# Editing a nanobody against a Roseobacteraceae antibiotic biosynthesis monooxygenase

Target monooxygenase, possibly one domain of it: MSQTQNIIAEIVTFRLTEGSDPQAFVAAARAIEPMLHAGGHTLSRTLSRDADGLWTDHIIWTSAEAAKAMAEKIMSAPDAAPMMQMIDPEGVVMRHAEIFHLQE

Starting binder, a nanobody: QLQLVESGGGLVQPGGSLRLSCEASGFTFSKAWLGWYRQAPGKQRELVAFIYIGGLTNYADSVKGRFTISRDNAKNTVYLQMNSLRPEDTAIYYCAAFGIPDLRFLEYWGKGTPVTVSS

This is the structural model for those sequences.
């Protein structure tokens, strides 16, 4: 029952708009946690930045359907707007991949 | 199929105004982020303004208070009203649209419309 072959990794890479404060961005990204966790379909989320300033938002979903529904909500959600306003839309890459193995 | 067509660029004196228009076809306009970018000769393309699906806007610091982005979903058009123009606003202005069809983040670009601010 807890085993599903459609557990999904959502991996989004992006850069912030010029002058954006990384700590303000993290606060804005955390503001959508209630929306992400509504319904119990988000298993985890990791937000990271590499040495070159590329951010990765990595979310593990219980299903592709849950990932799709949230992606559509994010594009229009007022609660997501502060986070999205700091992301430069140019060069955003979004990928979804089936997870074949998850090691704790 | 998907097209973004800019218009309204041209030559204008410092302190003048221009209104850029970008008409979109071939996608669901109401579900898209829309933005204006600009590229001056020898410089990287930079974000000028963008507008969310819900109407919330964002502007580069260099244009705040002078430029206004708006959208008309019924006409599939995004606008950039540029007031108090300065020589440093001289650039090719590009309309861009962004969306997430089928779990993919896609971006679409117009060909650009040149704006020259000069005496």
């Amino acid at each position: 029952m807890s085993q599903t072959q459609n557990i999904i990794a959502e991996i989004v890479t992006f850069r912030l708009t010029e002058g954006s404060d990384p700590q303000a961005f993290v606060a804005a990204a955390r503001a959508i946690e209630p929306m992400l966790h509504a319904g119990g379909h988000t298993l985890s989320r990791t937000l990271s930045r590499d040495a070159d300033g590329l951010w990765t938002d990595h979310i593990i979903w219980t299903s592709a359907e849950a990932a799709k529904a949230m992606a559509e909500k994010i594009m229009s959600a007022p609660d997501a707007a502060p986070m999205m306003q700091m992301i430069d839309p140019e060069g955003v890459v979004m990928r979804h991949a089936e997870i074949f193995h998850l090691q704790e | 199929q998907l097209q973004l067509v800019e218009s309204g660029g041209g030559l204008v004196q410092p302190g003048g105004s221009l209104r850029l228009s970008c008409e979109a076809s071939g996608f669901t306009f109401s579900k898209a982020w829309l933005g204006w970018y600009r590229q001056a000769p020898g410089k990287q393309r930079e974000l000028v303004a963008f507008i969310y699906i819900g109407g919330l806007t964002n502007y580069a610091d260099s244009v705040k208070g002078r430029f206004t982005i708006s959208r008309d979903n019924a006409k599939n058009t995004v606008y950039l009203q540029m007031n108090s123009l300065r020589p440093e606003d001289t650039a090719i202005y590009y309309c861009a649209a962004f969306g997430i069809p089928d779990l993919r983040f896609l971006e679409y670009w117009g060909k650009g419309t040149p704006v020259t601010v000069s005496s």

The site centres on a target loop that runs through Asp88, Pro89, Glu90, Gly91 and Val92. Around it lie Met75, a helical stretch bearing Ala81, Met84 and Gln85, a strand bearing Met94 and His96, and Lys68 on a helix. The binder meets this surface with its three variable loops (CDR1, CDR2 and CDR3) and several framework residues.

Numbering is sequential along each chain and follows no antibody scheme. Every structure and every change in binding here is computed, not measured.

1. E107R puts arginine in the binder's CDR3, where Glu107 hydrogen-bonds to the backbone of target Gly91 but sits near the like-charged Glu90. Is the edit predicted to be favourable or unfavourable for binding? Unfavourable, so the starting design stays. Arg107 bonds to the backbone of target Glu90 and Val92 instead, while binder Arg45 loses its salt bridge with Glu90 and binder Tyr37 its hydrogen bond to that residue's backbone. Those losses may outweigh the relief of charge repulsion.

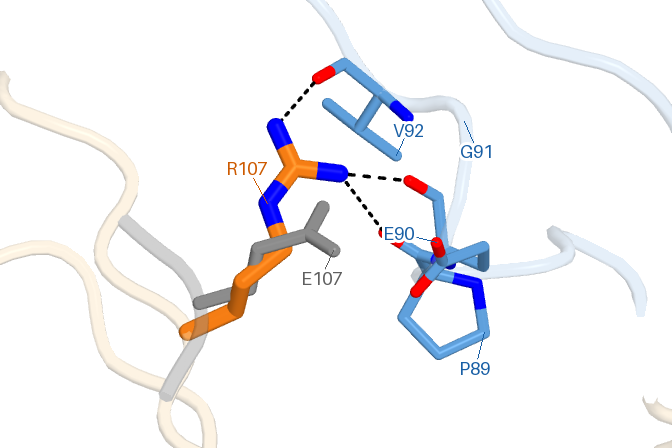
E107R beside target Pro89, Glu90, Gly91 and Val92, with the old side chain gray, the new one orange and target residues blue. Only one of the repeated predictions is pictured each time, with dashes for its possible hydrogen bonds; the text counts only contacts that most of the models share.

2. Y52D puts aspartate in the binder's CDR2, where Tyr52 rests against target Ala81, Met84 and Gln85 and bonds to the Gln85 backbone. Is this mutant predicted to bind worse than the best design so far? Yes, far worse, and it is dropped. It has no reliably modelled placement on the target. A short, charged side chain probably suits this largely nonpolar patch poorly.

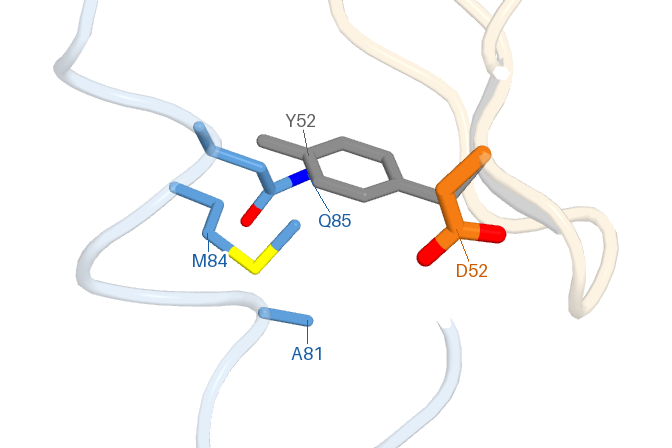
Y52D laid onto the earlier design's pose, with target Ala81, Met84 and Gln85.

3. F98K swaps in lysine for the binder's Phe98, a CDR3 residue lying against target Pro89 and Glu90. Gain, loss or no change in predicted binding? A large loss, so Phe98 stays. The mutant's contacts are too uncertain to describe. Lysine could in principle pair with the glutamate, but a flat ring against the loop seems to matter more.

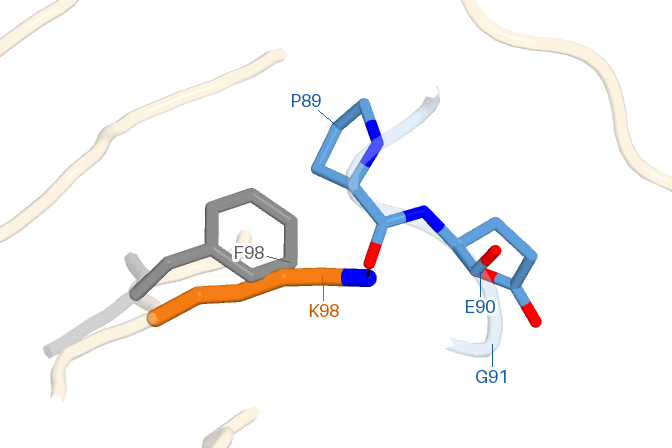
F98K with target Pro89, Glu90 and Gly91.

4. Y52P puts proline where binder Tyr52 covers target Ala81, Met84 and Gln85. What is the predicted binding outcome? A large reduction, and the edit is set aside. No dependable bound arrangement emerges. Proline is nonpolar, but it has little reach and constrains the backbone, so it may both uncover the patch and distort CDR2.

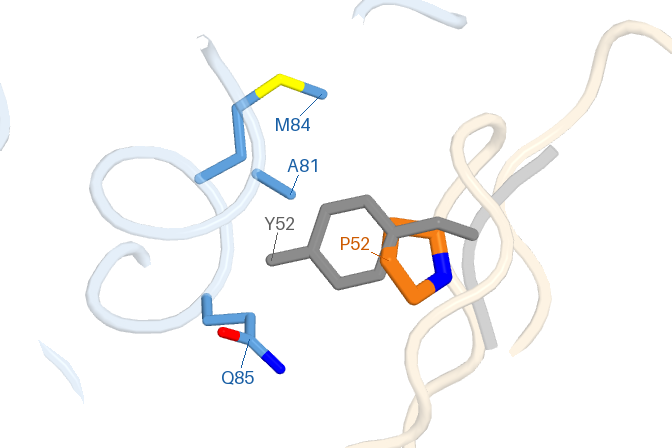
Y52P laid onto the earlier design's pose, beside target Ala81, Met84 and Gln85.

5. F98R tries arginine in place of the binder's Phe98 ring, which leans on target Pro89 and Glu90. Is it expected to be favourable or unfavourable for binding? Strongly unfavourable, so Phe98 remains. How the mutant would sit is unclear. As with lysine, the nearby glutamate apparently cannot repay the cost of putting a charge where a nonpolar ring fits.

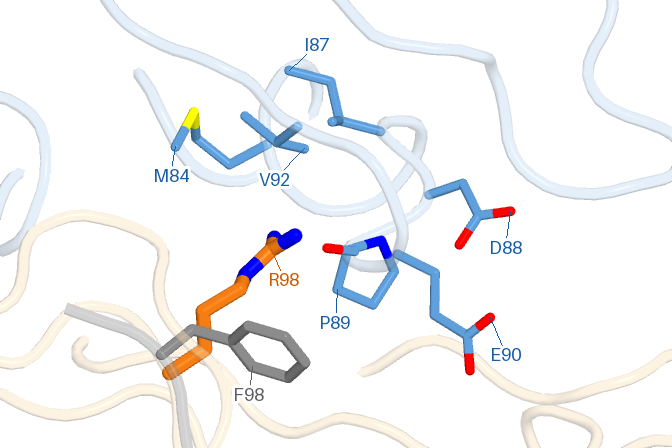
F98R with target Met84, Ile87, Asp88, Pro89, Glu90 and Val92.

6. N58L replaces Asn58 in the binder's CDR2, which touches target Gln85 and hydrogen-bonds to its backbone. Is this mutant modelled to bind worse than the best design so far? Yes, much worse, and it is discarded. Its position on the target is uncertain. Leucine is similar in size but its side chain cannot hydrogen-bond, which suggests that the amide is what counts.

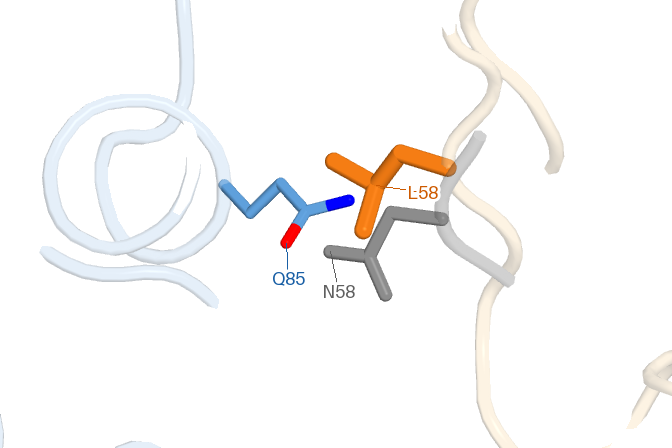
N58L with target Gln85.

7. G99L adds a side chain in the binder's CDR3, where Gly99 only grazes target Met75. Gain, loss or no change in computed binding? A gain, and Leu99 is carried forward. The leucine makes no lasting contact with the target, though binder Leu103 now reaches target Ala67. The benefit may be indirect, since replacing a flexible glycine can steady a loop in its bound shape.

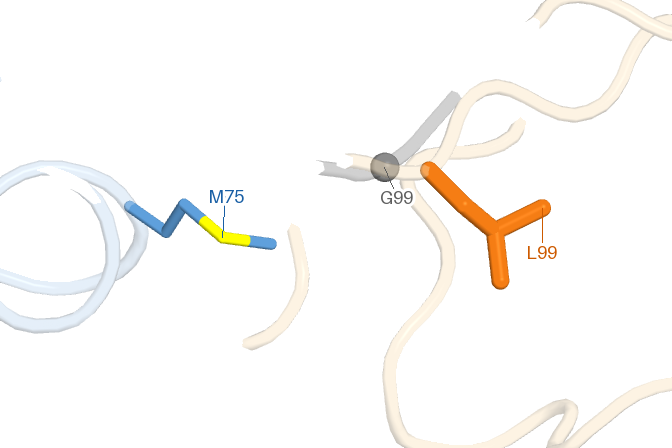
G99L with target Met75.

8. I53N puts a polar amide in the binder's CDR2, where Ile53 sits against target Met75. What is the predicted binding outcome? No meaningful shift, so Ile53 stays. Asn53 only brushes target Met75 and Ser76, while binder Trp33 gains a hydrogen bond to the Met75 backbone. The new bond may offset the looser packing.

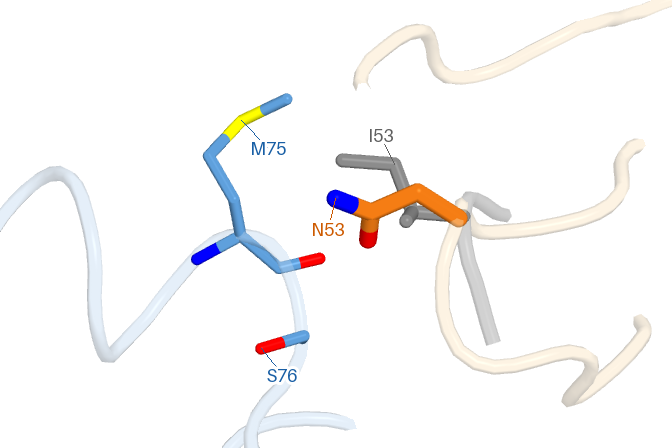
I53N with target Met75 and Ser76.

9. L56K brings a charge into the binder's CDR2, where Leu56 lies against target Gln85 in the best design so far. Is it predicted to be favourable or unfavourable for binding? Unfavourable, and Leu56 is retained. Lys56 merely skims target Ala81 and Gln85. A branched nonpolar side chain probably covers this helix better than a flexible one whose tip prefers water.

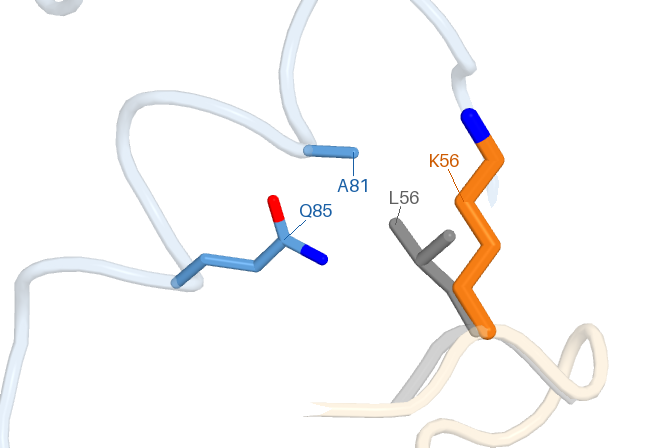
L56K with target Ala81 and Gln85.

10. P101R changes the binder's Pro101, a CDR3 residue with no consistent target contact. Is this mutant expected to bind worse than the best design so far? No, it is predicted to bind better, and Arg101 joins Leu99. The arginine has no regular partner on the target either. Binder Trp33 gains a hydrogen bond to the backbone of target Met75, while binder Asp102 loses a salt bridge with target Lys68 and binder Leu103 leaves target Ala67. Removing proline may let the loop settle differently, but these mixed changes do not clearly explain the gain.

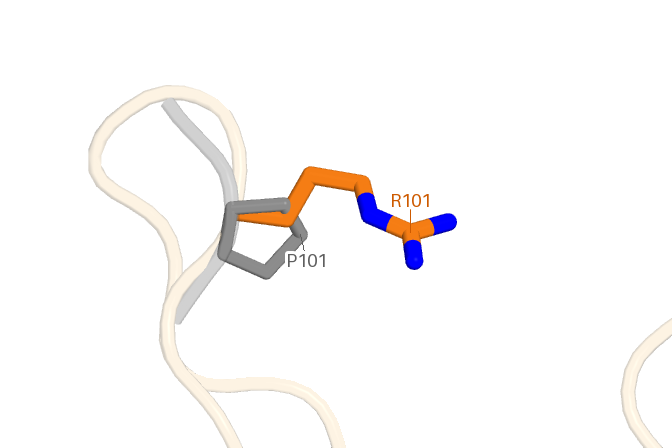
P101R, with no target residue close enough to be drawn.

11. L103K replaces Leu103 in the binder's CDR3, which nestles against target Lys68 and His96 and bonds to His96 through its own backbone. Gain, loss or no change in predicted binding? A large loss, so Leu103 stays. Lys103 keeps both His96 contacts but no longer lies against Lys68, and binder Trp33 loses its bond to target Met75. Repulsion between the two lysines is a likely cause.

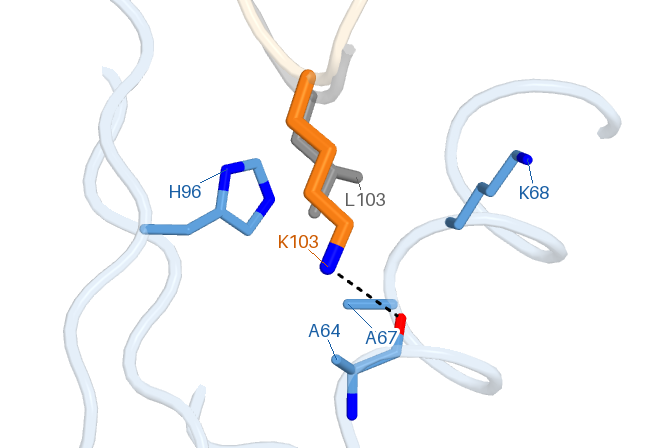
L103K with target Ala64, Ala67, Lys68 and His96.

12. F105V shrinks the binder's Phe105, a CDR3 ring that spans target Pro89 and Val92. What is the computed binding outcome? A reduction, and the edit is dropped. Val105 reaches only Val92. Hydrogen bonds to the target backbone also go, from binder Trp33 to Met75 and from binder Tyr52 to Met84 and Gln85. The ring's bulk probably covers Pro89 and helps seat the other loops too.

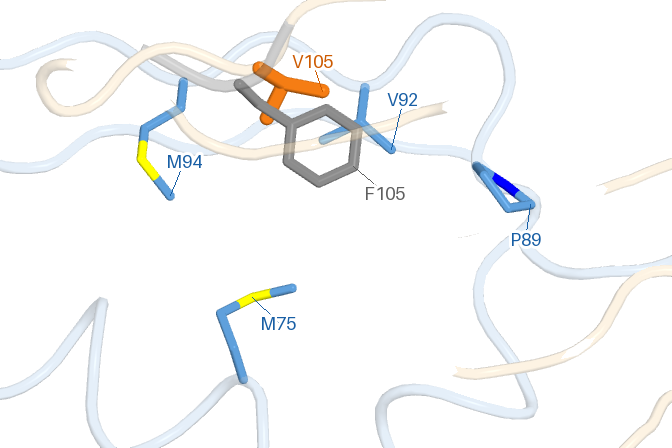
F105V with target Met75, Pro89, Val92 and Met94.

13. Y52L puts leucine in place of binder Tyr52, which covers target Ala81, Met84 and Gln85 and by now bonds to the backbone of the latter two. Is it predicted to be favourable or unfavourable for binding? Favourable, and Leu52 is kept along with Leu99 and Arg101. It gives up the hydrogen bonds but still meets all three residues. Binder Phe50 and Asn58 gain contacts with target Thr17, binder Leu56 settles against target Gln85, and binder Glu46 is no longer near the like-charged target Glu18. Taken with aspartate and proline, this suggests that the patch needs nonpolar bulk with enough reach more than it needs hydrogen bonds.

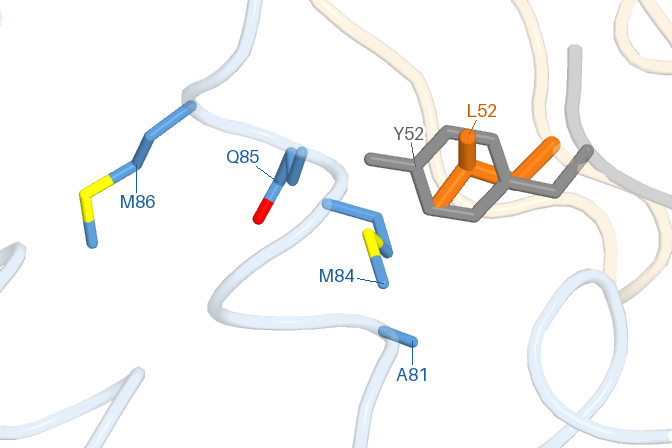
Y52L with target Ala81, Met84, Gln85 and Met86.

14. F98Y adds a hydroxyl to binder Phe98, the ring resting on target Pro89 and Glu90. Is this mutant modelled to bind worse than the best design so far? Yes, worse, so Phe98 stays. Tyr98 touches the same two residues, and binder Ile100 even gains target Ala71, so the contacts leave the loss unexplained. Burying a hydroxyl without a partner is one possible cost.

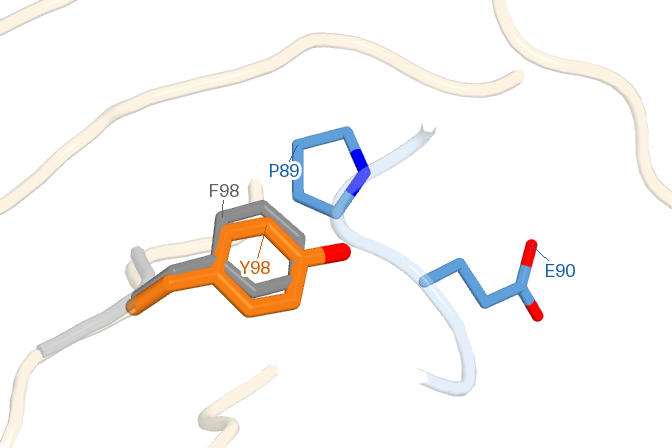
F98Y with target Pro89 and Glu90.

15. R104I removes a charge from the binder's CDR3, where Arg104 has only glancing contact with target Met94. Gain, loss or no change in expected binding? Essentially no change, and Arg104 remains. Ile104 makes no persistent target contact, while binder Ile100 picks up target Ala71. Neither side chain at position 104 seems to contribute much to the interface.

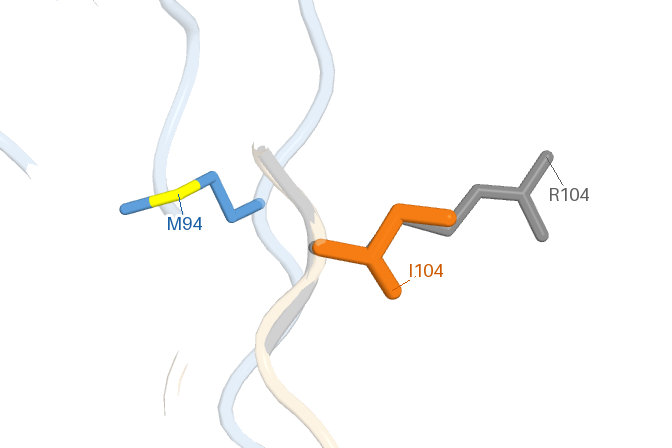
R104I with target Met94.

16. L103I moves the branch point of binder Leu103, which lies against target Lys68 and His96 and makes a backbone bond to His96. What is the predicted binding outcome? No meaningful shift, so Leu103 is retained. Ile103 preserves all these contacts, and binder Ile100 again reaches target Ala71. Set beside the lysine mutant, this suggests that nonpolar character matters more here than exact shape.

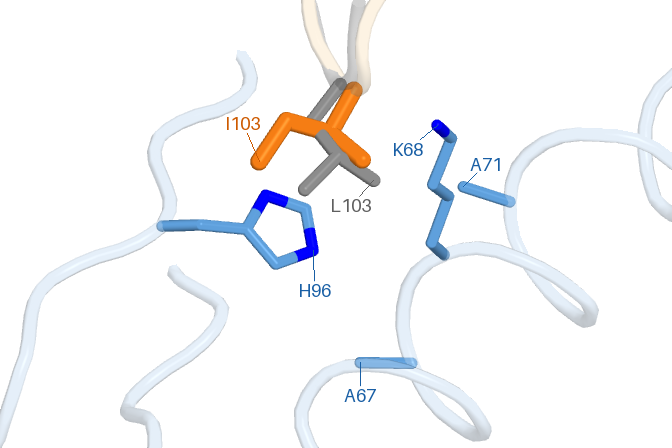
L103I with target Ala67, Lys68, Ala71 and His96.

17. E107F puts an aromatic ring where binder Glu107 hydrogen-bonds to the backbone of target Gly91. Is it computed to be favourable or unfavourable for binding? Strongly unfavourable, and Glu107 stays. Phe107 trades that bond for contact with target Pro89 and Glu90. Binder Phe98 loses touch with target Glu90, binder Phe50 leaves target Thr17, and binder Leu103 loses its backbone bond to target His96. The ring may crowd an already well-covered loop and, like arginine, unsettle other contacts.

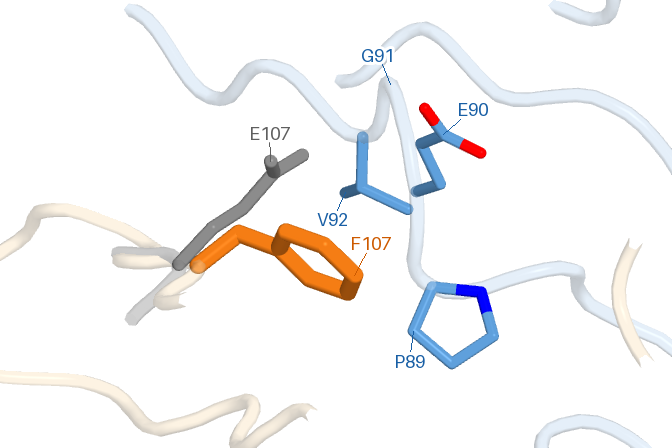
E107F with target Pro89, Glu90, Gly91 and Val92.

18. L99T puts a smaller, polar side chain at binder Leu99, which now just brushes target Met75. Is this mutant predicted to bind worse than the best design so far? No, they are comparable, and Leu99 stays. Thr99 touches Met75 just as lightly. This fits the idea that the earlier gain comes from replacing glycine more than from anything particular to leucine.

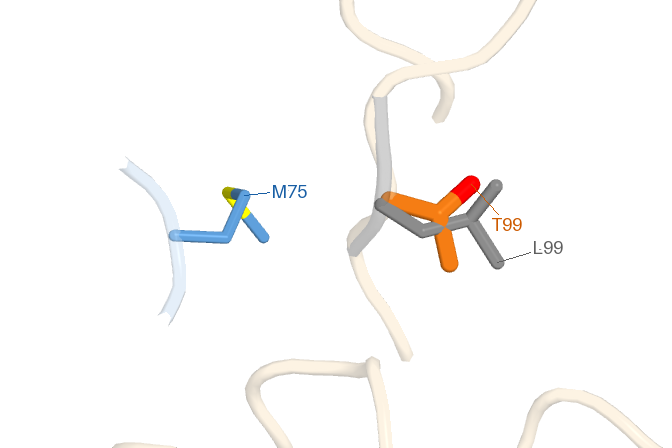
L99T with target Met75.

The best design overall carries Y52L, G99L and P101R. It is predicted to bind far better than the starting nanobody, and its interface is modelled with confidence.

Final binder: QLQLVESGGGLVQPGGSLRLSCEASGFTFSKAWLGWYRQAPGKQRELVAFILIGGLTNYADSVKGRFTISRDNAKNTVYLQMNSLRPEDTAIYYCAAFLIRDLRFLEYWGKGTPVTVSS

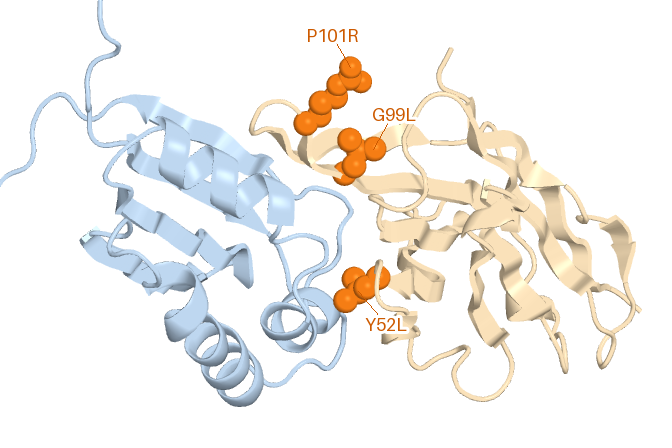
The whole final complex, with the target pale blue, the binder pale orange and the side chains changed by Y52L, G99L and P101R as orange spheres.

The predictions favour a binder that surrounds target Pro89 with aromatic rings, here Trp33, Phe50, Phe98 and Phe105. Phenylalanine fares best of the residues tried at binder positions 98 and 105. On either side, branched nonpolar side chains are favoured: leucine at binder positions 52 and 56 against the target helix from Ala81 to Gln85, and leucine or isoleucine at 103 against target Lys68 and His96.

The predictions also favour keeping the polar links, binder Asn58 to the backbone of target Gln85 and binder Glu107 to that of target Gly91. Binder Tyr37 and Arg45 hold the target's acidic Asp88 and Glu90, though neither is edited directly. In CDR3, leucine or threonine at 99 and arginine at 101 are favoured despite little or no target contact, perhaps through loop shape, while binder positions 53 and 104 tolerate the one edit tried at each.

For predicted binding, the binder edits to avoid are those that put a charge on the packing positions 52, 56, 98 and 103, proline at 52, a hydroxyl on the ring at 98 or a small side chain at 105, along with those that replace the hydrogen-bonding side chains at 58 and 107.